# Fitting an antibody Fv to a charged helical surface and its tail

The site on the DUF465 domain-containing protein of Streptococcus parauberis poses a mixed chemical problem. Its helices expose a few leucines among many charged side chains, and the chain ends in a loop where an aspartate adjoins an isoleucine. A binder has to cover nonpolar surface while compensating the charges it takes out of water.

Target: MNLLDRLKKANDKKSKNREIYIEKNRNSYLEELQELQANINQLKVAKNPSTTRLSILKKRKDRVENILNHDI

Starting Fv: VH: QVQLVQSGAEVKKPGSSVKVSCKASGGDFSYQATSWVRQAPGQGLEYLGWILPAVGNTKYNEKFKGRVTITADKSTSTAYMELSSLRSEDTAVYYCARKQRSEDEEGETKSYWGQGTMVTVSS VL: DVVMTQSPLSLPVTLGQPASISCRSSQSLLDDDGEQLLYWFQQRPGQSPRRLIYKASNRASGVPDRFSGSGSGTDFTLKISRVEAEDVGVYYCMQNINQPLTFGQGTKLEIK

Computed backbone of the complex, before any changes:
């Protein structure tokens, strides 16, 4: 096994450990997602909602959903 | 072990709607996303969207947005996919899929697919 | 949408010989965390799809070690070191870098 093959195996192991970490912390990510959704909903019913803050919250929500929305 | 069992085959007329169910047994239905994928006869796989039941949020393939609705019932551990305004090109096998962490293999996540539901749209 | 292109679309193979399937994406599948969000599925005749490879090179649980995935960016490969009769079916690549998730057209593997 050459150096390139060893580096690929190390990267694959790091990827597996990240997935394990995400699954072990799933409840925390779900709580964050619920809070983000509640804040977005509150802004949508506000009289003059900040488009900048709404955009920031939606980007955070998308990031958390990408973390949780794993392969099938 | 997780098992996904889907509702039976359906024959529908154009313009009607179909609602396919996907009942999960075992695992943690609320905290894992359920995805829907379809396959027209002799064709490849096409993604429809997903739902995360604990939050109730969804994502849809924009190709189907407006016609597809994905819901979940946490009390029965059942996800649903409803497709409205059916066309003949909607004839396909519809699959649900989910990943779930195994209790016996702590930290390992496995992928599970339902058996498929044939939906035939013909006049 | 990210376009996924597989080659070949039909792959007749002699039992015991290697097989190789290419998948190319219209944009990089590398995410911000350094993961290659490319997945391989197998669909045997009459069965639901089954996951073979996740994140380009990781074998799913229960997948024999004769299956391996490689590649990065836009160019990915699934290899079967020695094809067995049970390997007959259609193989799909899929990307998860951008919604909607998209699949390649499929590669039908047959024993000749």
């Amino acid at each position: 096994m050459n150096l390139l093959d060893r580096l690929k195996k190390a990267n694959d192991k790091k990827s597996k450990n990240r997935e394990i970490y995400i699954e072990k912390n799933r409840n925390s990510y779900l709580e964050e997602l619920q809070e983000l959704q509640a804040n977005i909903n509150q802004l949508k019913v506000a009289k003059n909602p900040s488009t900048t803050r709404l955009s920031i919250l939606k980007k955070r929500k998308d990031r958390v959903e990408n973390i949780l929305n794993h392969d099938i | 072990q997780v098992q996904l069992v889907q509702s039976g085959a359906e024959v529908k007329k154009p313009g009607s709607s179909v609602k396919v169910s996907c009942k999960a047994s075992g695992g943690d239905f609320s905290y894992q996303a359920t995805s829907w994928v379809r396959q027209a006869p002799g064709q490849g796989l096409e993604y429809l969207g997903w739902i995360l039941p604990a939050v109730g949020n969804t994502k849809y393939n924009e190709k189907f947005k407006g016609r597809v609705t994905i819901t979940a019932d946490k009390s029965t551990s059942t996800a649903y996919m409803e497709l409205s305004s059916l066309r003949s090109e909607d004839t396909a096998v519809y699959y649900c899929a989910r990943k779930q962490r195994s209790e016996d293999e702590e930290g390992e996540t496995k992928s599970y697919w339902g058996q498929g539901t044939m939906v035939t749209v013909s006049s | 949408d990210v376009v996924m292109t597989q080659s070949p679309l039909s792959l007749p193979v002699t039992l015991g010989q290697p097989a190789s399937i290419s998948c190319r994406s219209s944009q990089s599948l590398l995410d911000d965390d350094g993961e290659q969000l490319l997945y391989w599925f197998q669909q045997r005749p009459g069965q639901s799809p089954r996951r073979l490879i996740y994140k380009a090179s990781n074998r799913a649980s229960g997948v024999p070690d004769r299956f391996s995935g490689s590649g990065s960016g836009t160019d990915f490969t699934l290899k079967i070191s020695r094809v067995e009769a049970e390997d007959v079916g259609v193989y799909y690549c899929m990307q998860n870098i951008n919604q909607p998730l998209t699949f390649g057209q499929g590669t039908k593997l047959e024993i000749k």

All structures here are computed, and every effect on binding is a judgment from how a predicted interface scores, with nothing measured. H: and L: mark the binder's heavy and light chains, each numbered sequentially, and target residues have no prefix. Each variant is built on and compared with the template, the best design so far.

## H:Asn57Tyr/H:Ser111Phe

H:Asn57Tyr/H:Ser111Phe leaves predicted binding about level, and the start remains the template. The CDR-H2 tyrosine keeps the hydrogen bond to Glu65 and reaches Leu30 and Leu33, while the CDR-H3 phenylalanine trades a bond to the Ile72 backbone for packing. The pose shifts and H:Tyr31 and H:Leu52 leave Leu30, perhaps cancelling any benefit.

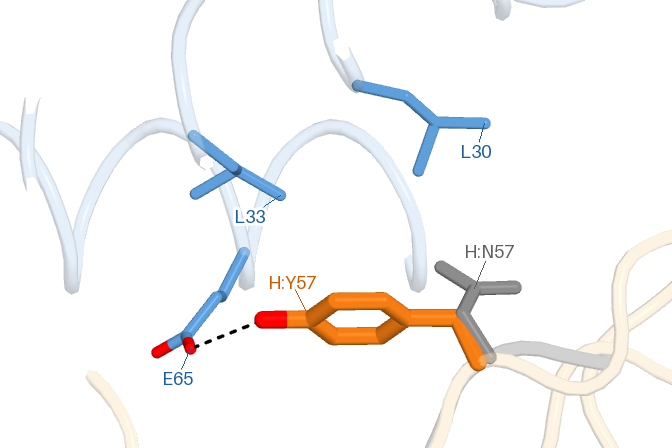
H:Asn57Tyr near Leu30, Leu33 and Glu65, with the old binder overlaid on the new pose, the old side chain gray, the new one orange and target residues blue. Here and below, any dashes link polar atoms that lie close in one sampled model; the discussion ignores those that don't recur across predictions.

## H:Trp50Thr/L:Tyr39Glu

H:Trp50Thr/L:Tyr39Glu gives a large predicted loss. The original rings lie against Glu65 and Asp71, respectively, but the variant cannot be placed reliably. Lost aromatic packing and an acid beside Asp71 are both plausible causes.

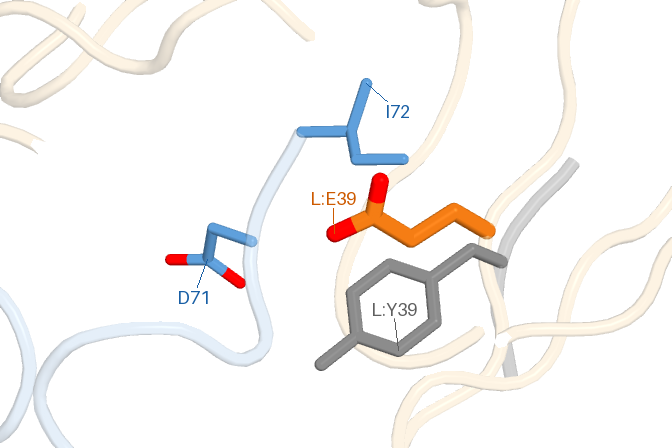
L:Tyr39Glu with Asp71 and Ile72.

## L:Glu35Asp/L:Ser57His

With L:Glu35Asp/L:Ser57His, the modelled interface improves, and this becomes the template. The shorter CDR-L1 acid retains the hydrogen bond to Ser15 and the salt bridge to Arg18. In CDR-L2, histidine rests against Lys8 where serine only grazed Asp12, and L:Lys55 gains a bond to Ser15. Either substitution could be responsible.

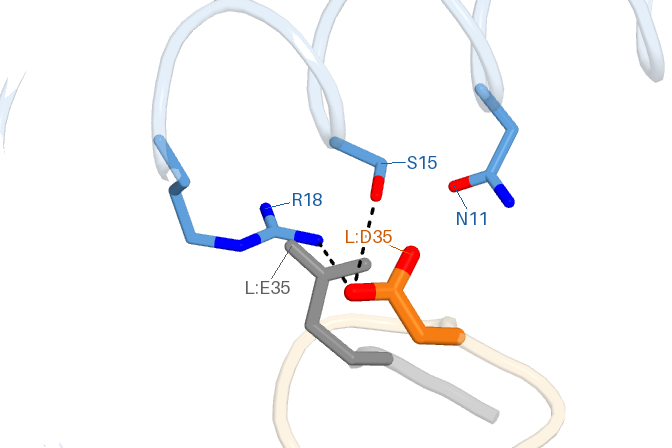
L:Glu35Asp with Asn11, Ser15 and Arg18.

## H:Glu103His/L:Asn58Glu

H:Glu103His/L:Asn58Glu makes little predicted difference and is set aside. Neither residue at H:103 engages the target consistently. At L:58, a marginal contact with Asp12 becomes a close pairing of acids, apparently tolerated, and elsewhere H:Ala54 loses its backbone bond to Gln34.

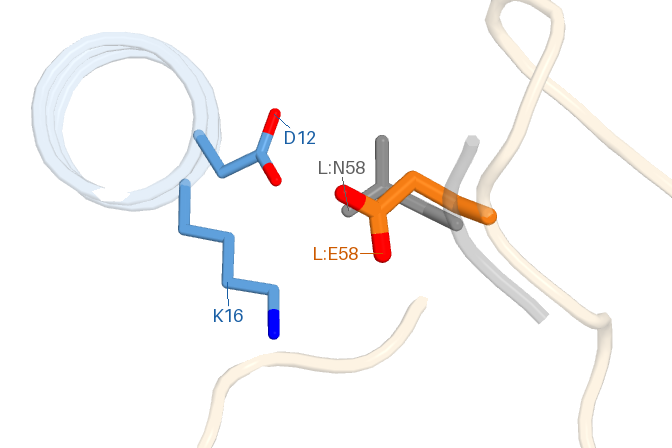
L:Asn58Glu with Asp12 and Lys16.

## H:Arg101Asn/L:Asn58Tyr

H:Arg101Asn/L:Asn58Tyr scores much like the template, which stays. The CDR-H3 asparagine adds a hydrogen bond to the existing Glu23 contact, and the tyrosine bonds to and lies against Asp12. These additions may be offset by L:Lys55 releasing Ser15 and L:His57 leaving Lys8.

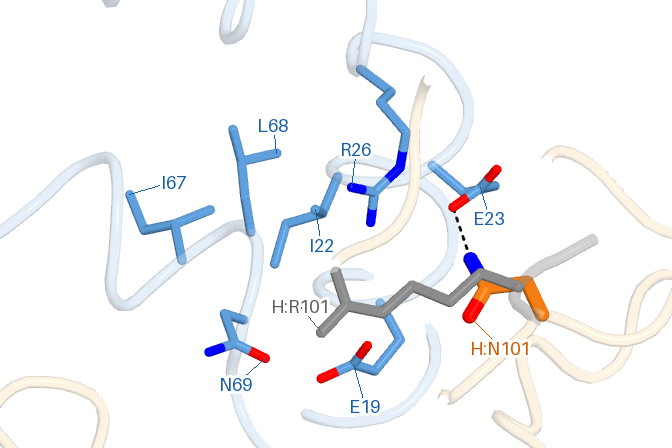
H:Arg101Asn with surroundings that include Glu19, Glu23 and Arg26.

## L:Asp33Ser/L:Asp35Tyr

L:Asp33Ser/L:Asp35Tyr is predicted to diminish binding. Both CDR-L1 aspartates form salt bridges with Arg18 in the template. Serine still hydrogen-bonds to that arginine, and tyrosine covers Ser15 and Arg18 while bonding to the Lys14 backbone, but neutral contacts seem a poor exchange for charge pairing.

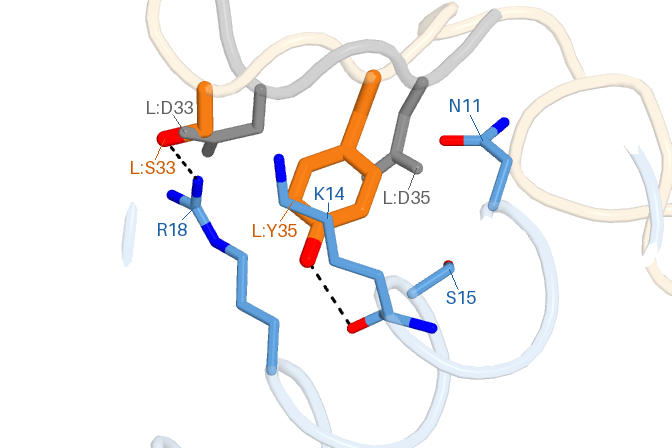
L:Asp33Ser/L:Asp35Tyr with Lys14, Ser15 and Arg18.

## H:Leu52Ala/H:Gly107Arg

After H:Leu52Ala/H:Gly107Arg, predicted binding is far weaker. Alanine truncates a side chain that meets Leu30, and arginine adds bulk and charge where glycine skims Ile20. No trustworthy pose emerges, so the cause stays unresolved.

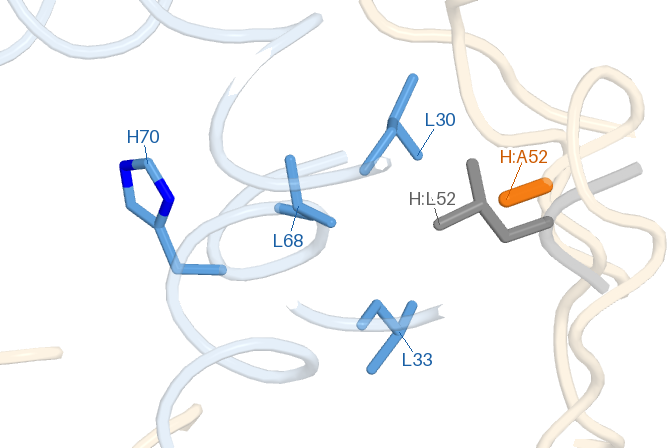
H:Leu52Ala with Leu30, Leu33, Leu68 and His70.

## L:Tyr39Arg

L:Tyr39Arg is roughly neutral in the prediction and is not kept. Arginine preserves the packing against Asp71 and adds a salt bridge, but H:Lys99 loses its own bridge to that residue. The carboxylate seems merely to change partners.

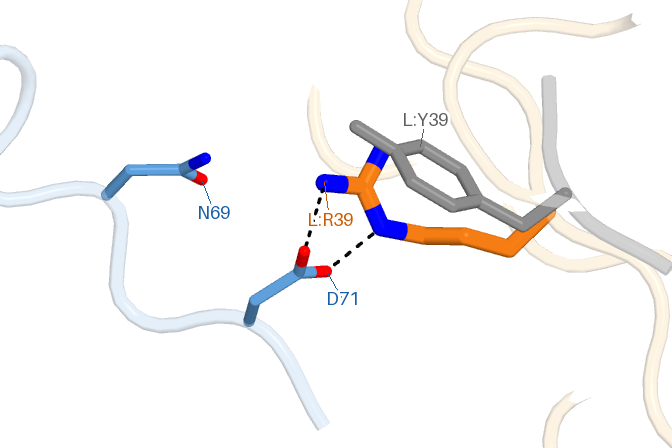
L:Tyr39Arg with Asn69 and Asp71.

## L:Asp33Tyr/L:Leu101Asp

L:Asp33Tyr/L:Leu101Asp brings no clear predicted change, so the template holds. Tyrosine stays against Arg18 without the former polar bonds, and position L:101 in CDR-L3 swaps packing at Ile72 for a hydrogen-bonded contact with His70. The L:33 acid may be dispensable while L:Asp35 remains, although the second substitution could mask a cost.

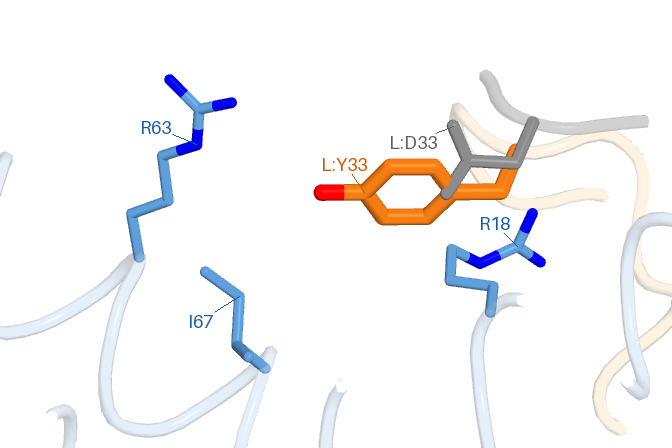
L:Asp33Tyr with Arg18, Arg63 and Ile67.

## L:Asp35Asn

L:Asp35Asn is inferior by the score. The similarly sized amide keeps the hydrogen bond to Ser15 but forfeits the Arg18 salt bridge. Although L:Lys55 also loses its bond to Ser15, this single substitution argues that the negative charge matters.

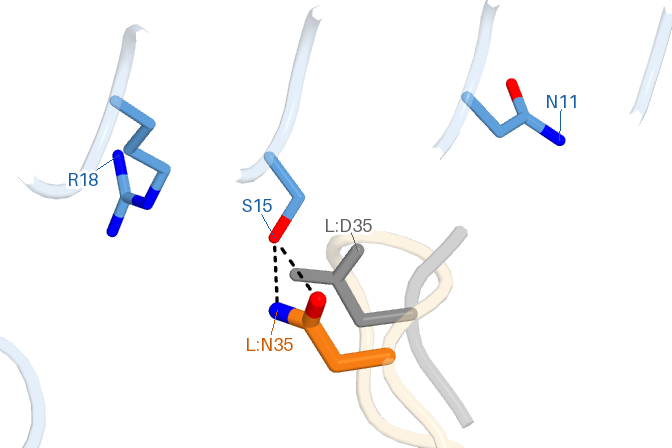
L:Asp35Asn with Asn11, Ser15 and Arg18.

## H:Leu52Trp

With H:Leu52Trp, the modelled interface deteriorates. The indole keeps leucine's contact with Leu30 and also reaches Leu68, so the contacts do not explain the loss. A broad, rigid ring may simply fit this patch less well.

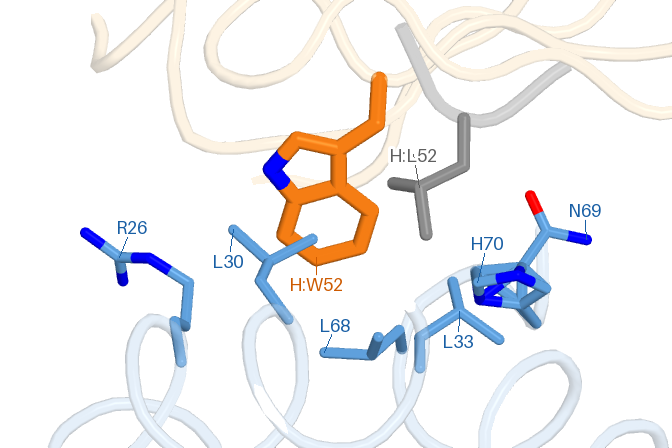
H:Leu52Trp with neighbours including Leu30, Leu33 and Leu68.

## H:Asn57Ser/L:Asn96Ser

H:Asn57Ser/L:Asn96Ser yields a predicted gain, and both are carried forward. H:Ser57 maintains the Glu65 hydrogen bond with a smaller side chain. Where asparagine only brushed Asn69 and Asp71, L:Ser96 nestles against His70 and bonds to its backbone. H:Ser35 also meets Ile72 and H:Glu108 pairs with Lys16, suggesting better seating, though neither serine is tested alone.

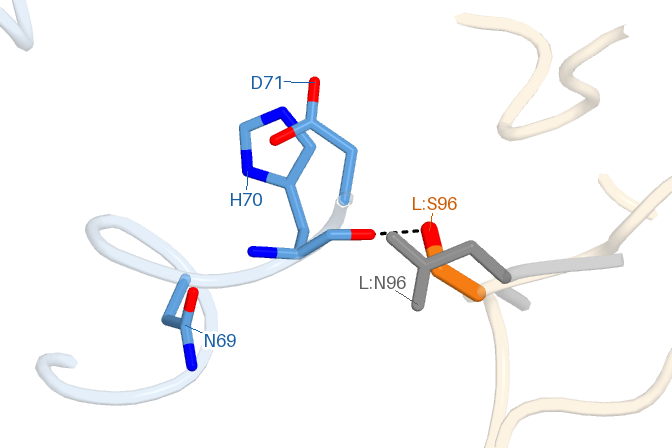
L:Asn96Ser with Asn69, His70 and Asp71.

## H:Tyr31Ser

H:Tyr31Ser is predicted to boost binding and joins the template. This CDR-H1 position keeps its backbone hydrogen bond to Arg26 and sheds the ring's packing against Asn27 and Leu30. No new contact accounts for the gain, though a smaller residue might let the loop settle more easily.

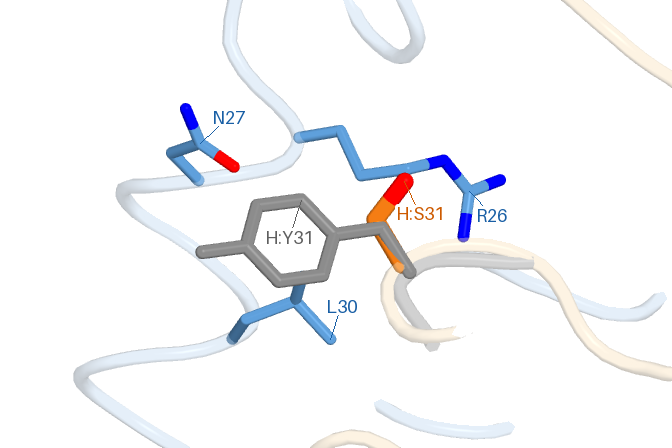
H:Tyr31Ser with Arg26, Asn27 and Leu30.

## H:Ser31Thr/H:Lys99Ala

H:Ser31Thr/H:Lys99Ala leaves predicted binding essentially unchanged and is not adopted. Threonine adds packing at Arg26 and Leu30. In this template H:Lys99 pairs with Glu23 and bonds to the Leu68 backbone but sits near the positive Arg26, whereas alanine touches Asp71 and Ile72. Lost attraction may balance relieved repulsion and new packing.

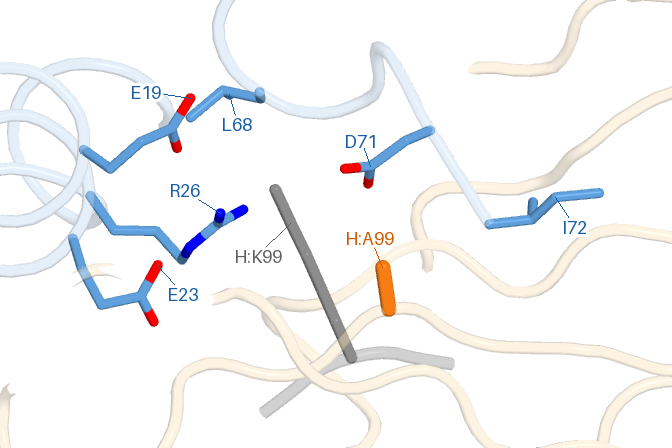
H:Lys99Ala with residues including Glu23, Arg26, Asp71 and Ile72.

## H:Gln32Tyr/H:Ser35Trp

H:Gln32Tyr/H:Ser35Trp is superior by the score and becomes the template. Tyrosine retains glutamine's bond to Glu23 and its packing, though not its bond, with Arg26. Tryptophan spans His70, Asp71 and Ile72, where serine reached only the last, and H:Ala97 and L:Phe41 close on Ile72. Fuller enclosure of the tail is a plausible explanation, but the two contributions cannot be separated.

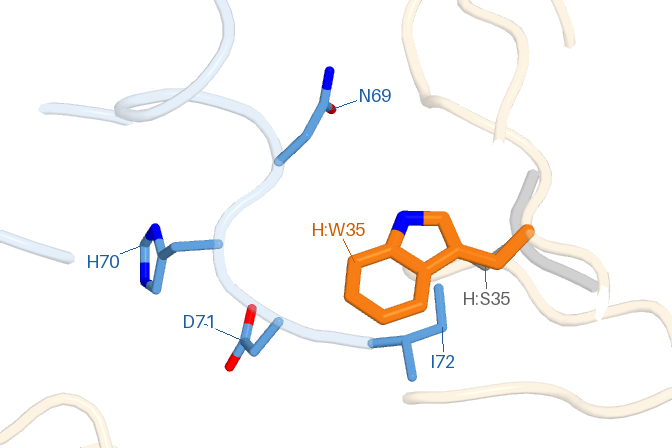
H:Ser35Trp with Asn69, His70, Asp71 and Ile72.

## H:Leu52Met/L:Ser96Glu

For H:Leu52Met/L:Ser96Glu, predicted binding is weaker. Methionine extends beyond Leu30 to Leu33, Leu68 and Asn69. Glutamate bonds to the backbone of Asp71 instead of His70 and brings its charge near the Asp71 carboxylate, which loses its bridge to H:Lys99. Repulsion is a reasonable suspect, although methionine may contribute.

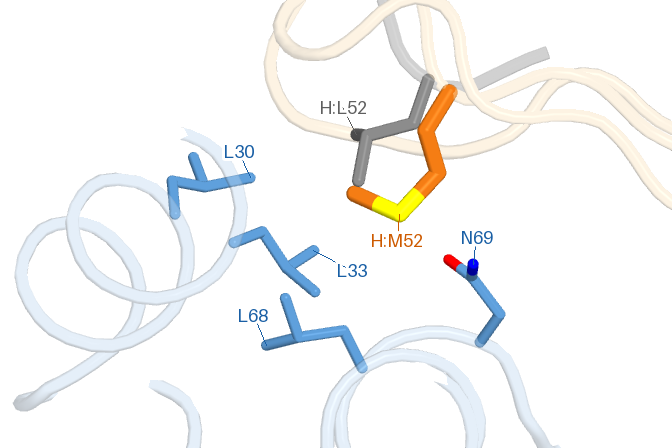
H:Leu52Met with Leu30, Leu33, Leu68 and Asn69.

## H:Trp50Leu/H:Val55Arg

H:Trp50Leu/H:Val55Arg makes the modelled interface deteriorate sharply. Leucine keeps tryptophan's contact with Asn69 but misses Glu65, and H:Ser57 loses its bond there too. Arginine touches Gln34 as well as valine's partner Leu33, while the H:Ala54 backbone bond to Gln34 disappears. Either substitution could be unsettling CDR-H2.

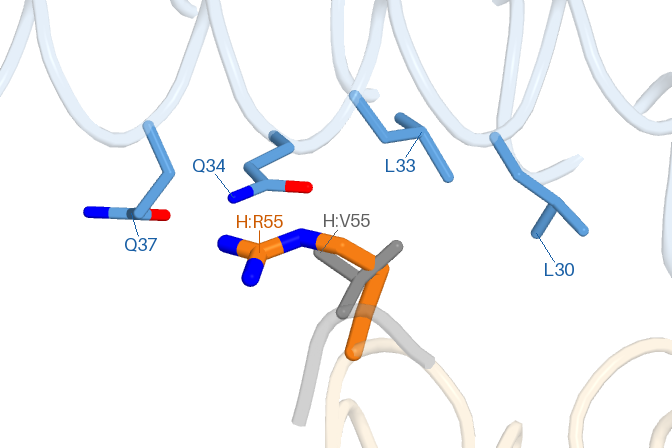
H:Val55Arg with Leu30, Leu33, Gln34 and Gln37.

## H:Ser31Gln/H:Ala54Tyr

H:Ser31Gln/H:Ala54Tyr comes out about even by the score, and the template stands. Glutamine adds a hydrogen bond to Asn27 and contact with Leu30. Tyrosine stays on Leu30 but replaces alanine's backbone bond to Gln34 with packing, so the extra bulk brings no evident advantage.

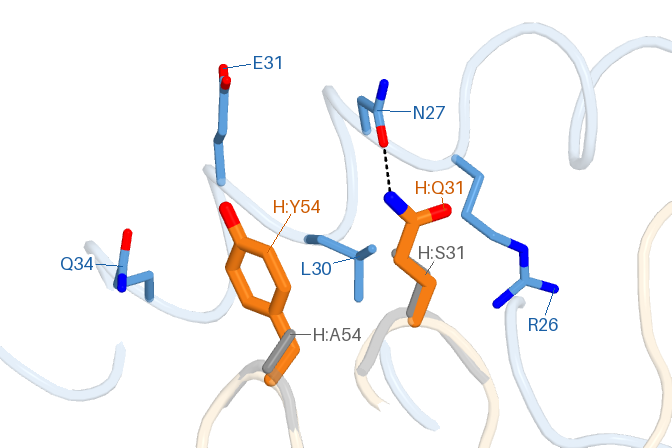
H:Ser31Gln/H:Ala54Tyr with Arg26, Asn27, Leu30 and Gln34.

## The resulting design

The best design carries H:Tyr31Ser/H:Gln32Tyr/H:Ser35Trp/H:Asn57Ser and L:Glu35Asp/L:Ser57His/L:Asn96Ser. It is far superior to the start by the score, and its interface is predicted with confidence.

Final Fv: VH: QVQLVQSGAEVKKPGSSVKVSCKASGGDFSSYATWWVRQAPGQGLEYLGWILPAVGSTKYNEKFKGRVTITADKSTSTAYMELSSLRSEDTAVYYCARKQRSEDEEGETKSYWGQGTMVTVSS VL: DVVMTQSPLSLPVTLGQPASISCRSSQSLLDDDGDQLLYWFQQRPGQSPRRLIYKAHNRASGVPDRFSGSGSGTDFTLKISRVEAEDVGVYYCMQSINQPLTFGQGTKLEIK

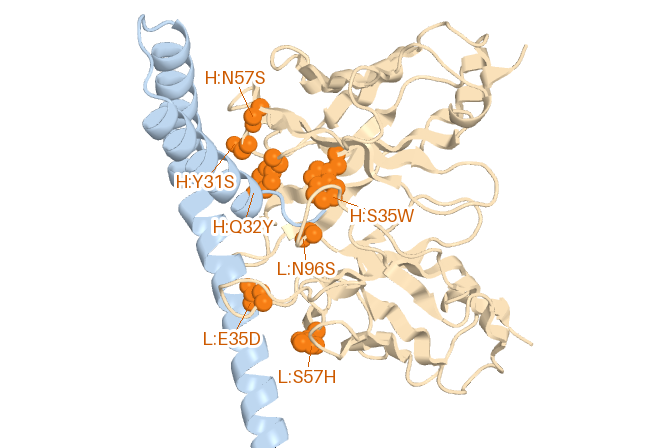
The final complex, with the target pale blue, the binder pale orange and side chains that differ from the start as orange spheres.

## What this target wants from a binder

The predictions favor an aromatic enclosure for the target's tail. H:Trp35, H:Trp113 and L:Phe41 surround Ile72, L:Tyr39 lies against His70 and Asp71, and the small L:Ser96 bonds to the His70 backbone. H:Lys99 and L:Arg51 supply positive partners for Asp71, although the lysine appears replaceable. Acids at L:39 or L:96 are best avoided, as each occurs in a pair with a predicted loss.

Along the helices, the models favor a short acid at L:35 facing Arg18, serine at H:31, and polar partners for Glu65 in H:Ser57 and H:Lys59. They also favor keeping the CDR-H2 packing, with tryptophan at H:50 and moderate aliphatic side chains at H:52 and H:55 against Leu30 and Leu33. Every variant replacing H:Trp50 or H:Leu52 scores worse, though only H:Leu52Trp is tested alone. Extra contacts by themselves are a poor guide to predicted binding here, and matching size and charge to each position appears to matter more.